Substitutions in an antibody Fv designed against MarA

The target was the multiple antibiotic resistance protein MarA from Bacillota, or possibly one domain of it. Its site was mostly helical, with hydrophobic side chains lying among charged and polar ones.

Target sequence: MEWIERLNSAVEYMEDHLLEKIDYEKVAEIANFPAYHFQRMFFYMTNISVSEYIRRRKMSLAAVDLQDAGAKVIDIALKYGYDSPTAFNRAFQSIHGIAHHL

Starting Fv: VH: EVQLQQSGGELAKPGASVKMSCKSSGYEFLLIQDHWAKQAAGAGLEWIGYIFLHFALIAYNAAFKGKATLAADKSSSTAYMAAAALTSEDSAVYYCARKDLASRMYWGQGTTLTVSS VL: DVLMTQAPLTLPVSLGDQASISCRSSQALYYFNLPIGLEWYLQKPGQSPALLIYKLSNRASGVPDRFSGSGSGTDFTLKISRVEAEDLGVYYCFQTLFDERTFGGGTKLEIK

The two are predicted to dock like this:
């Protein structure tokens, strides 16, 4: 179905731009929806918001990065758009339930 | 209509680990979610967690963190749930469920786990 | 984290009665004026759970119109206008709004 392909393209755009400030209007344009309708439809299908999806995906990628032997929390925090290791640790712990250290 | 085929029943000893599977027909949507639930004999349903099949995004019930591990293999359309350090408290039927595009949940037939005492 | 409390735990009825099952959440279930993430399931003896109602009030495919879901905020109700023998079993509410999904404790619908 063409509308599924458009939705998948919007998801891939989000996945490709997780390290940047995602333009939600651009995401909705790729999906061929007005921005408000895209937010509602995304939640209707997934039961999580677009912003929560992005936040959770960032923390999943960060968990992988932290497994690298040379990983520093401050570098990873900056990579994923956090102002400090403290802010990053809070977000990471809220999603994973444990400290970000491995 | 989505059909979910869960792996067969398991008999395990205390302290062992188990891995269950849930296979579905193919799909095109990248945001497919697979959910898991537990039901001990005579008890209600407990939600365990979900996983997005295509992307590593997992959520757990806090009570199951450290007990259950969810994984997926998108190439075979299969979700997995593993449980470790088994006790008799882990004996239950375990269900998988999948959301369709209309956000309706379809349930597998269940996998019975029996942990001997 | 969201506690879902069902009442009654057991609901004895006669065939043809109207039945009403209550579900209360510890937090309001709202999102952008959308149908809230509340579902109702029926589990018949020896079977998997089966979806009855999704997004508060939408009947799943094949569910008779004698089933209706309603509610708002923290208070939700499943009604069965005329109970039939096939309606017997355990009913669960299930919230899907918050990341950690939660089931209600169940309500057993049984014959007096």
């Amino acid at each position: 179905m063409e509308w599924i392909e458009r939705l998948n393209s919007a998801v891939e755009y989000m996945e490709d731009h997780l390290l940047e400030k995602i333009d939600y209007e651009k995401v909705a344009e790729i999906a061929n929806f007005p921005a408000y309708h895209f937010q509602r439809m995304f939640f209707y299908m997934t039961n999580i918001s677009v912003s929560e999806y992005i936040r959770r995906r960032k923390m999943s990628l960060a968990a992988v990065d932290l497994q690298d032997a040379g990983a520093k929390v401050i570098d990873i925090a900056l990579k994923y758009g956090y102002d400090s290791p403290t802010a990053f640790n809070r977000a990471f712990q809220s999603i994973h339930g444990i400290a970000h250290h491995l | 209509e989505v059909q979910l085929q869960q792996s067969g029943g398991e008999l395990a000893k205390p302290g062992a680990s188990v891995k269950m599977s849930c296979k579905s027909s193919g799909y095109e949507f990248l945001l497919i979610q697979d959910h898991w639930a537990k039901q001990a004999a005579g008890a209600g349903l407990e939600w365990i967690g979900y996983i997005f099949l295509h992307f590593a995004l997992i959520a757990y019930n806090a009570a199951f963190k450290g007990k259950a591990t969810l994984a997926a293999d998108k190439s075979s359309s299969t979700a997995y749930m593993a449980a470790a350090a088994l006790t008799s408290e882990d004996s239950a039927v375990y269900y998988c469920a999948r959301k369709d595009l209309a956000s309706r949940m379809y349930w597998g037939q269940g996998t019975t786990l029996t942990v001997s005492s | 984290d969201v506690l879902m409390t069902q009442a009654p735990l057991t609901l004895p009825v006669s065939l043809g009665d109207q039945a009403s099952i209550s579900c209360r959440s510890s937090q309001a279930l709202y999102y952008f004026n959308l149908p809230i993430g509340l579902e109702w399931y029926l589990q018949k003896p020896g079977q998997s759970p089966a979806l009855l109602i999704y997004k508060l009030s939408n009947r799943a495919s094949g569910v008779p119109d004698r089933f209706s879901g309603s509610g708002s905020g923290t208070d939700f109700t499943l009604k069965i206008s005329r109970v039939e023998a096939e309606d017997l079993g355990v009913y669960y509410c299930f919230q899907t709004l918050f990341d950690e999904r939660t089931f209600g404790g169940g309500t057993k619908l049984e014959i007096k």

Every structure described here, and every gain, loss or tie in binding, was computed rather than measured. The prefixes H: and L: mark the binder's heavy and light chains, and residues without a prefix belong to the target. Numbering is sequential along each chain.

In the starting model, which served as the first lead, CDR-H1 lay against the helix bearing Leu7, Asn8 and Val11, and CDR-H2 met Tyr53, Arg56 and Arg57. CDR-H3 reached Trp3 and Ile4, while the light chain covered Phe43, Tyr44 and the loop residue Asn47.

The first mutant combined L:L34E in CDR-L1 with L:T96H in CDR-L3. L:Leu34 had rested on Phe43, and L:Thr96 had hydrogen-bonded to Asn47. Following these substitutions, the binder was predicted to bind much more weakly. It could not be placed reliably on the target, so its new contacts were unknown. A histidine ring may have been too bulky for the threonine's place beside Asn47, although the two changes were not separated here.

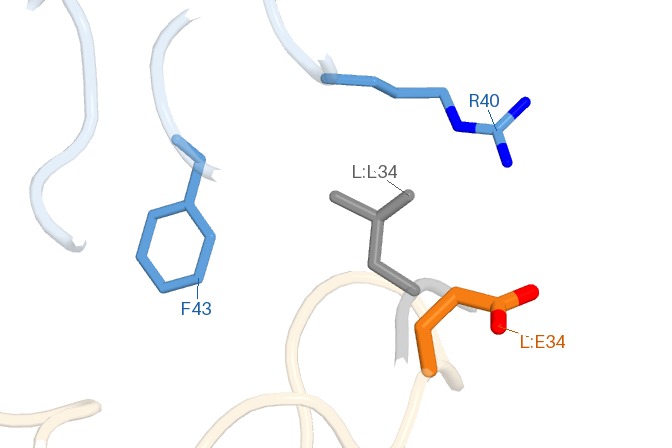
L:L34E near Arg40 and Phe43, superimposed on the lead's pose, with the old side chain in gray, the new one in orange and target residues in blue. In every panel, a dashed line is a polar contact in that particular model; the description keeps to bonds found in a majority of the models.

H:L57I and L:L34I each exchanged a leucine for its isomer. H:Leu57, in CDR-H2, had lain against Tyr53, Arg56 and Arg57, and L:Leu34 against Phe43. This mutant's computed affinity decreased, and its binding geometry was uncertain. Isoleucine keeps leucine's size and hydrophobicity, which suggested that side-chain shape mattered at one or both positions.

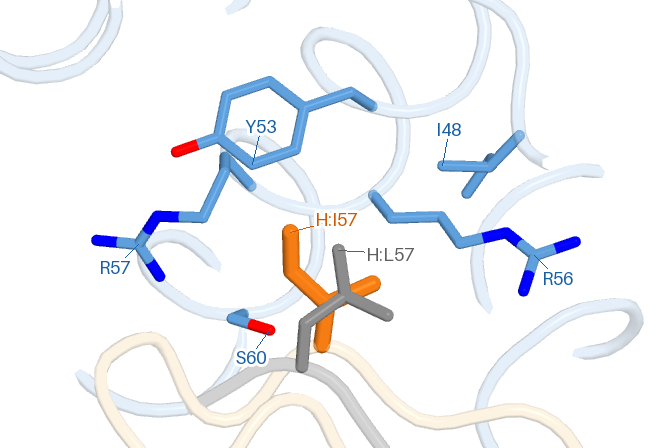
H:L57I among Ile48, Tyr53, Arg56, Arg57 and Ser60.

H:F29D and H:L30Y altered neighbors in CDR-H1. H:Phe29 had touched Leu7 and Met45, while H:Leu30 had lain along Asn8, Val11 and Glu12, its backbone hydrogen-bonded to Asn8. Compared with the current lead, the pair was predicted to reduce affinity sharply. No dependable pose emerged. Burying an aspartate against nonpolar residues would be costly, and tyrosine might have crowded the helix, so either could have been responsible.

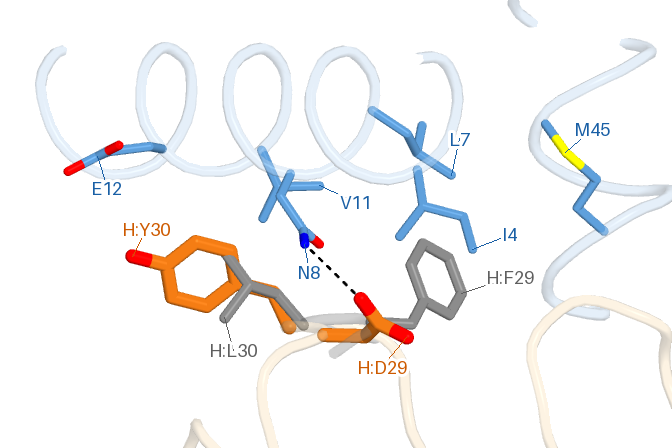
H:F29D and H:L30Y beside Leu7, Asn8, Val11, Glu12 and Met45.

The next mutant carried H:Q33G in CDR-H1 and L:L97F in CDR-L3. H:Gln33 had touched Thr46 and hydrogen-bonded to its backbone, and L:Leu97 had contacted Phe43. According to the prediction, these changes made the binder far worse at holding the target. The model left the contacts unresolved, but glycine cannot supply a side-chain hydrogen bond, and the larger phenylalanine may have fitted poorly against Phe43.

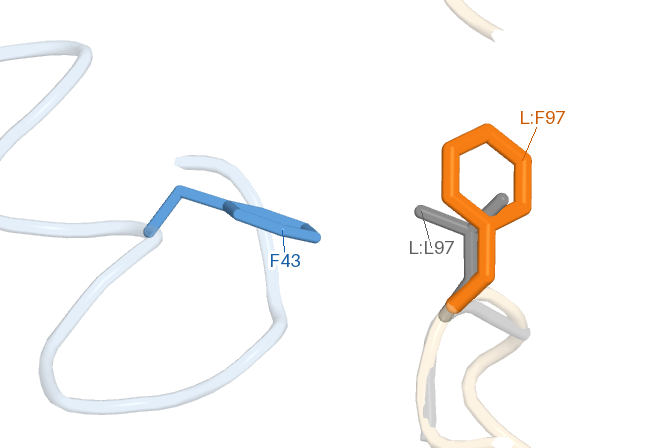
L:L97F next to Phe43, superimposed on the lead's pose.

H:L30V, H:F52Y and L:L34E were tried together. H:Leu30 had met Asn8, Val11 and Glu12, H:Phe52 in CDR-H2 had covered Thr46 and Ile48, and L:Leu34 had touched Phe43. Against the current lead, this mutant likely lost on binding, by a wide computed margin. Its position on the target was unclear. Valine may have reached less of the helix, or the tyrosine hydroxyl may have lacked a partner near Ile48.

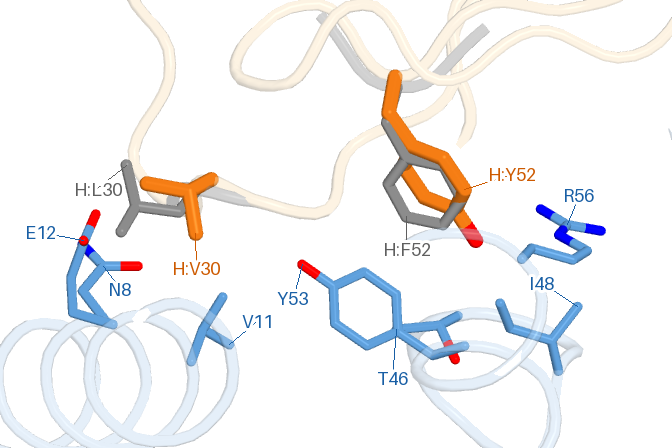
H:L30V and H:F52Y with Asn8, Val11, Glu12, Thr46, Ile48 and Tyr53.

H:F52Y was then combined with L:Y31L and L:L34F, both in CDR-L1. H:Phe52 had sat on Thr46 and Ile48 and L:Leu34 on Phe43, whereas L:Tyr31 had made no consistent contact. With these substitutions, the binder was expected to bind far more weakly, and no trustworthy complex was obtained. Both mutants containing H:F52Y had now fared badly, which cast suspicion on the added hydroxyl without isolating it.

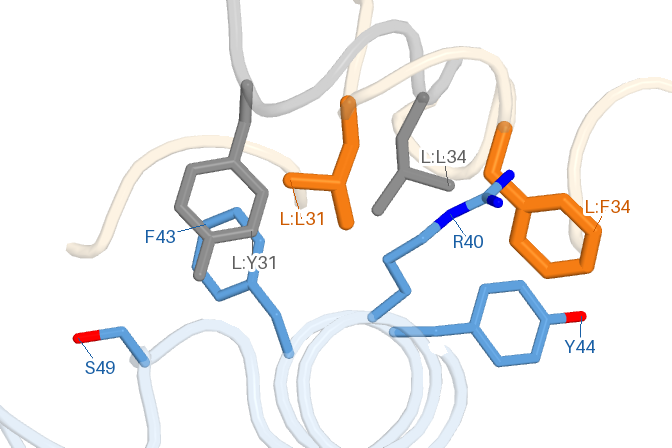
L:Y31L and L:L34F near Arg40, Phe43, Tyr44 and Ser49.

Another mutant paired H:A59D in CDR-H2 with L:Y31W. H:Ala59 had only grazed Arg56, and L:Tyr31 had lacked a regular partner. The mutant's predicted affinity fell. H:Asp59 nevertheless formed a salt bridge with Arg56, and L:Trp31 settled against Phe43. Elsewhere, L:Asp99, which had paired with Arg56 in the lead, came close to the similarly charged Glu52. Crowding of acidic groups may have outweighed the gains, though the contacts did not clearly explain the result.

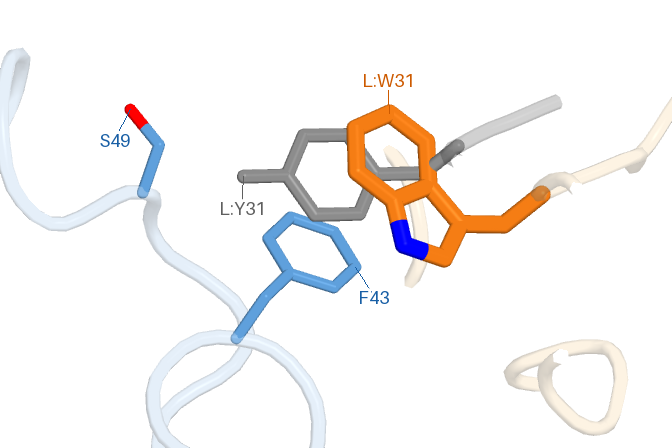
L:Y31W beside Phe43 and Ser49.

H:L101Y changed a single CDR-H3 residue, a leucine that had leaned on Trp3 and Ile4. Relative to the current lead, it was predicted to enhance affinity, and this mutant became the lead. H:Tyr101 kept the same two partners. Its broad ring probably covered this hydrophobic end of the helix more fully than leucine had.

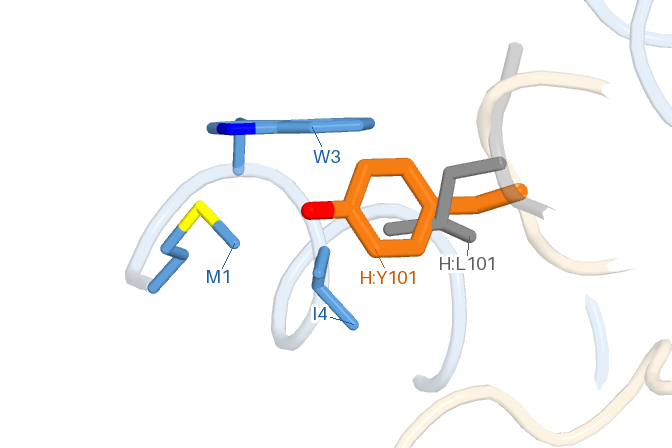
H:L101Y with Met1, Trp3 and Ile4.

On that background, H:Y101P was combined with L:P35S in CDR-L1. H:Tyr101 had covered Trp3 and Ile4, and L:Pro35 had made no lasting contact. In the prediction, the binder was about as good at holding the target as before, so the lead was unchanged. H:Pro101 touched Leu7 and Met45 instead, and L:Ser35 found no steady partner. H:Phe29 and H:Ala102 picked up Trp3, and H:Leu31 gained Leu7. In exchange, H:Phe29 left Met45, H:Phe52 left Thr46, and H:Ser103 lost its hydrogen bond to the Tyr44 backbone. The gains and losses appeared to cancel.

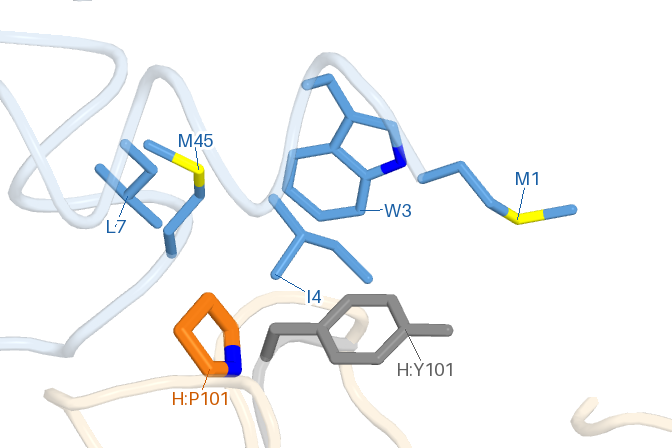
H:Y101P with Trp3, Ile4, Leu7 and Met45.

H:L57Q came next, together with H:D100V in CDR-H3. H:Leu57 had nestled against Tyr53, Arg56 and Arg57, while H:Asp100 had just brushed Met45. Against the current lead, the mutant likely lost heavily on predicted binding, and it had no well-defined pose. A polar amide may have been a poor match for the Tyr53 ring and the aliphatic stems of the arginines. Removing the aspartate could also have disturbed CDR-H3.

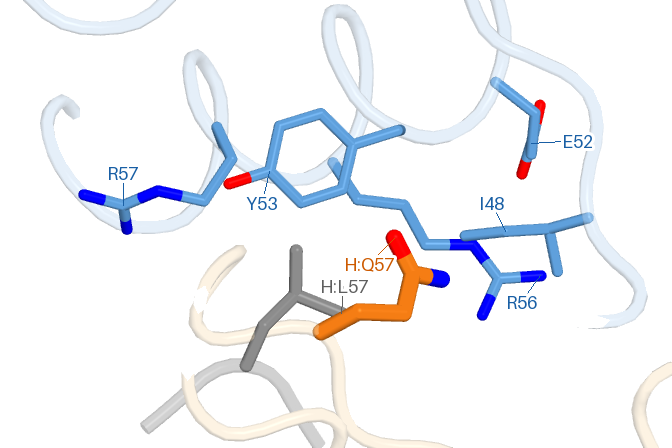
H:L57Q near Glu52, Tyr53, Arg56 and Arg57, superimposed on the lead's pose.

H:L57I returned alongside L:K55A in CDR-L2 and L:T96Y. H:Leu57 had contacted Tyr53 and the same two arginines. L:Lys55 had lain on Tyr44 and hydrogen-bonded to its backbone, and L:Thr96 had bonded to Asn47 through both side chain and backbone. Following the three substitutions, modelled binding was much weaker, and the interface could not be resolved. Alanine would give up the lysine's reach to Tyr44. Tyrosine, like histidine earlier, may have been too large to replace L:Thr96.

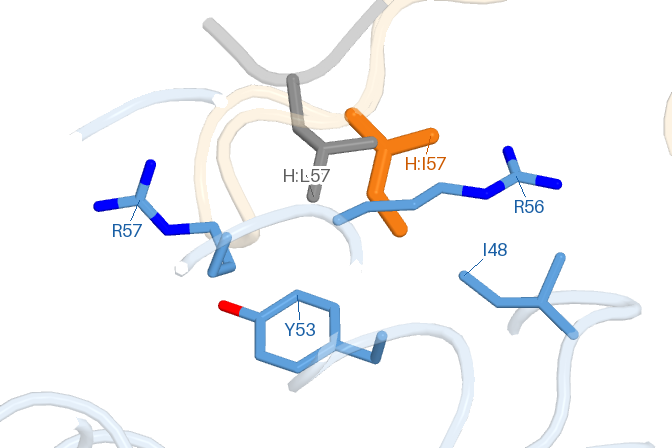
H:L57I near Ile48, Tyr53, Arg56 and Arg57, superimposed on the lead's pose.

H:F55Y and H:L57V both fell in CDR-H2. H:Phe55 had spanned Val11, Glu15 and Arg57, and H:Leu57 had met Tyr53, Arg56 and Arg57. This mutant's computed affinity increased greatly, and both substitutions were carried forward. H:Tyr55 retained the ring's contacts and also touched Glu12 and hydrogen-bonded to it, while the smaller H:Val57 kept all the leucine's partners. The H:Ala56 backbone regained hydrogen bonds to Arg57 and Ser60 seen in the starting model, although H:Tyr50 lost one to Arg56. The hydroxyl plausibly anchored the ring while valine let the loop sit closer, but neither substitution was tested alone.

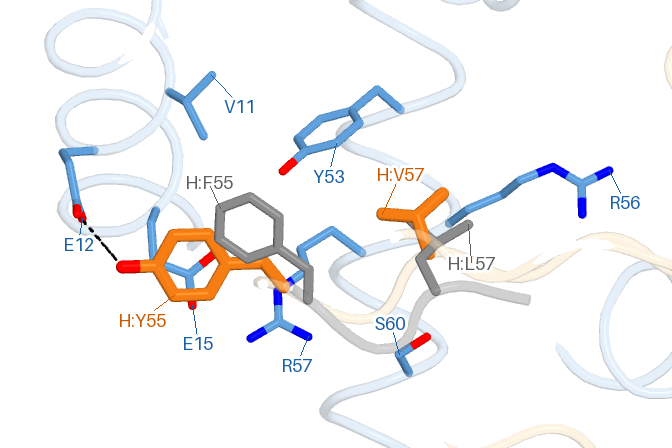
H:F55Y and H:L57V with Val11, Glu12, Glu15, Tyr53, Arg56, Arg57 and Ser60.

H:L30F and H:L31R revisited CDR-H1. H:Leu30 had run along Asn8, Val11 and Glu12, and H:Leu31 had sat among Val11, Phe42, Thr46 and Tyr53. Compared with the current lead, the pair was predicted to cut affinity severely. No reliable arrangement was found. A long, charged arginine seemed ill suited to that largely nonpolar pocket, and phenylalanine may have added crowding next door.

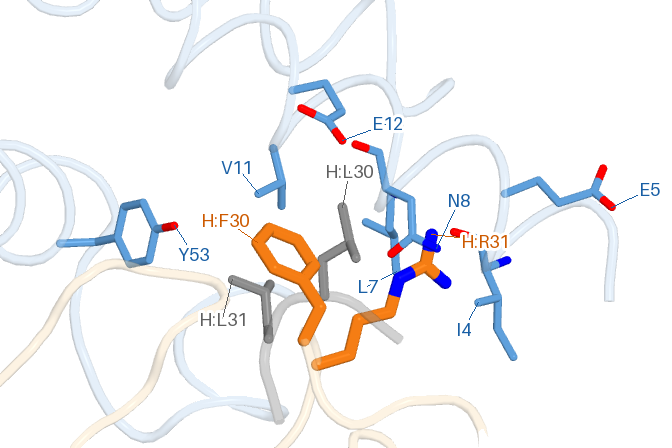
H:L30F and H:L31R near Leu7, Asn8, Val11, Glu12 and Tyr53, superimposed on the lead's pose.

H:Y55Q was paired with H:A59Y. H:Tyr55 had bonded to Glu12 while also touching Val11, Glu15 and Arg57, and H:Ala59 had scarcely reached Arg56. According to the prediction, the substitutions left the binder much worse at holding the target, with its placement in doubt. Glutamine can form hydrogen bonds but probably could not replace the flat surface of the ring. A tyrosine in place of the small alanine might also have obstructed Arg56.

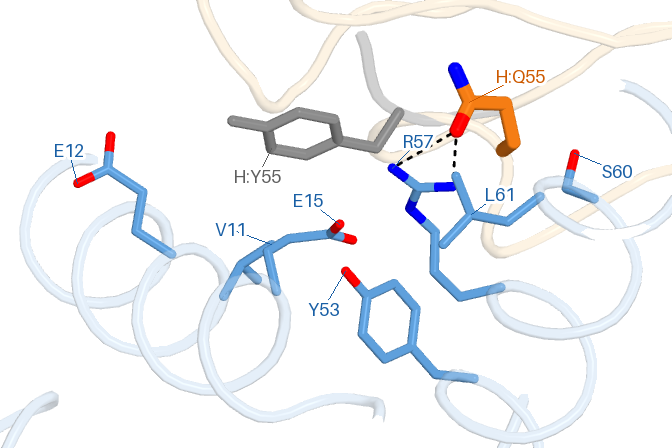
H:Y55Q among Val11, Glu12, Glu15, Tyr53 and Arg57.

L:L34E was then tested alone. In the current lead, L:Leu34 had rested against Arg40. Against that lead, the mutant likely tied on predicted binding, and it was not kept. L:Glu34 made a salt bridge with Arg40 and touched Tyr44. The charge pair may only have repaid the cost of stripping water from both groups. The tie also suggested that the earlier losses involving L:L34E owed more to its companion substitutions, though the background had since changed.

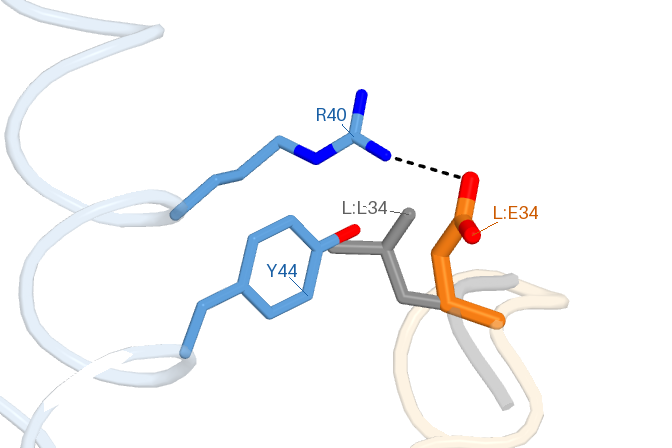
L:L34E beside Arg40 and Tyr44.

H:F29Y, H:Y101P and L:L34E were introduced together. H:Phe29 had touched Leu7 and Met45, H:Tyr101 had covered Trp3 and Ile4, and L:Leu34 had met Arg40. Following these substitutions, the binder was predicted to bind more strongly, and all three were kept. H:Tyr29 now lay on Ile4 and Leu7, H:Pro101 took Leu7 and Met45, and L:Glu34 had no persistent contact. H:Glu28 gained contact with Ile4, H:Phe52 left Thr46, and L:Thr96 traded its backbone hydrogen bond to Asn47 for packing against it. Since H:Y101P and L:L34E had each appeared in a neutral mutant, the gain may have come from H:Tyr29 and H:Pro101 sharing the hydrophobic patch more effectively, but no single substitution could be credited.

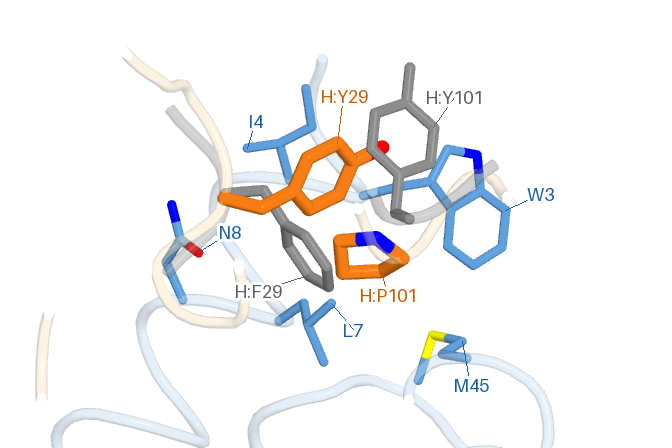
H:F29Y and H:Y101P with Trp3, Ile4, Leu7, Asn8 and Met45.

That mutant was the best design overall, with a confidently modelled interface and predicted binding far better than at the start. It carried H:F29Y, H:F55Y, H:L57V, H:L101P and L:L34E.

Final Fv: VH: EVQLQQSGGELAKPGASVKMSCKSSGYEYLLIQDHWAKQAAGAGLEWIGYIFLHYAVIAYNAAFKGKATLAADKSSSTAYMAAAALTSEDSAVYYCARKDPASRMYWGQGTTLTVSS VL: DVLMTQAPLTLPVSLGDQASISCRSSQALYYFNEPIGLEWYLQKPGQSPALLIYKLSNRASGVPDRFSGSGSGTDFTLKISRVEAEDLGVYYCFQTLFDERTFGGGTKLEIK

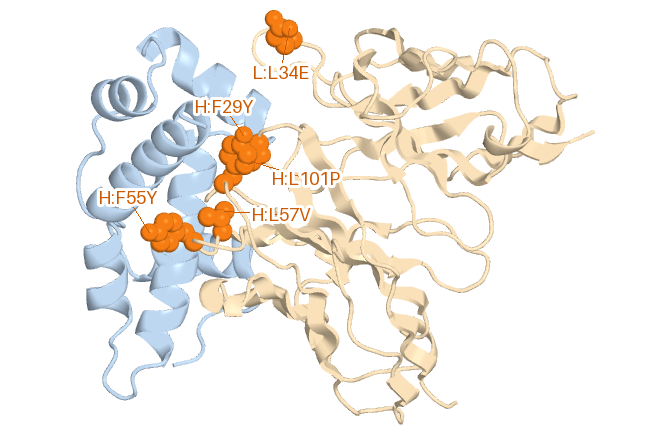
The final complex, with the target in pale blue, the binder in pale orange and the side chains that differ from the start as orange spheres.

Taken together, the predictions favored a hydrophobic heavy-chain core edged with hydrogen bonds. Leucines remained at H:30 along the Asn8 helix and at H:31 in the pocket by Phe42 and Tyr53, with phenylalanine at H:52 beside Ile48. The largest gain came from pairing an aromatic hydrogen-bond donor at H:55, reaching Glu12, with a compact nonpolar valine at H:57. The patch from Trp3 to Leu7, together with Met45, suited tyrosine at H:101 or, in the best design, proline there with tyrosine at H:29. Around Tyr44, Thr46 and Asn47, the favored designs retained the polar side chains of H:Gln33, H:Lys99, L:Lys55 and L:Thr96, with L:Leu97 on Phe43 nearby.

The predictions disfavored mutants with charge at H:29 or H:31, rings at H:30 or L:96, tyrosine at H:52, glutamine at H:55, glutamine or isoleucine at H:57, or truncated side chains at H:33 or L:55. Each of these was tried only alongside other substitutions, so the individual warnings remained tentative. Mutants that added a salt bridge to Arg40 or Arg56 showed no predicted gain.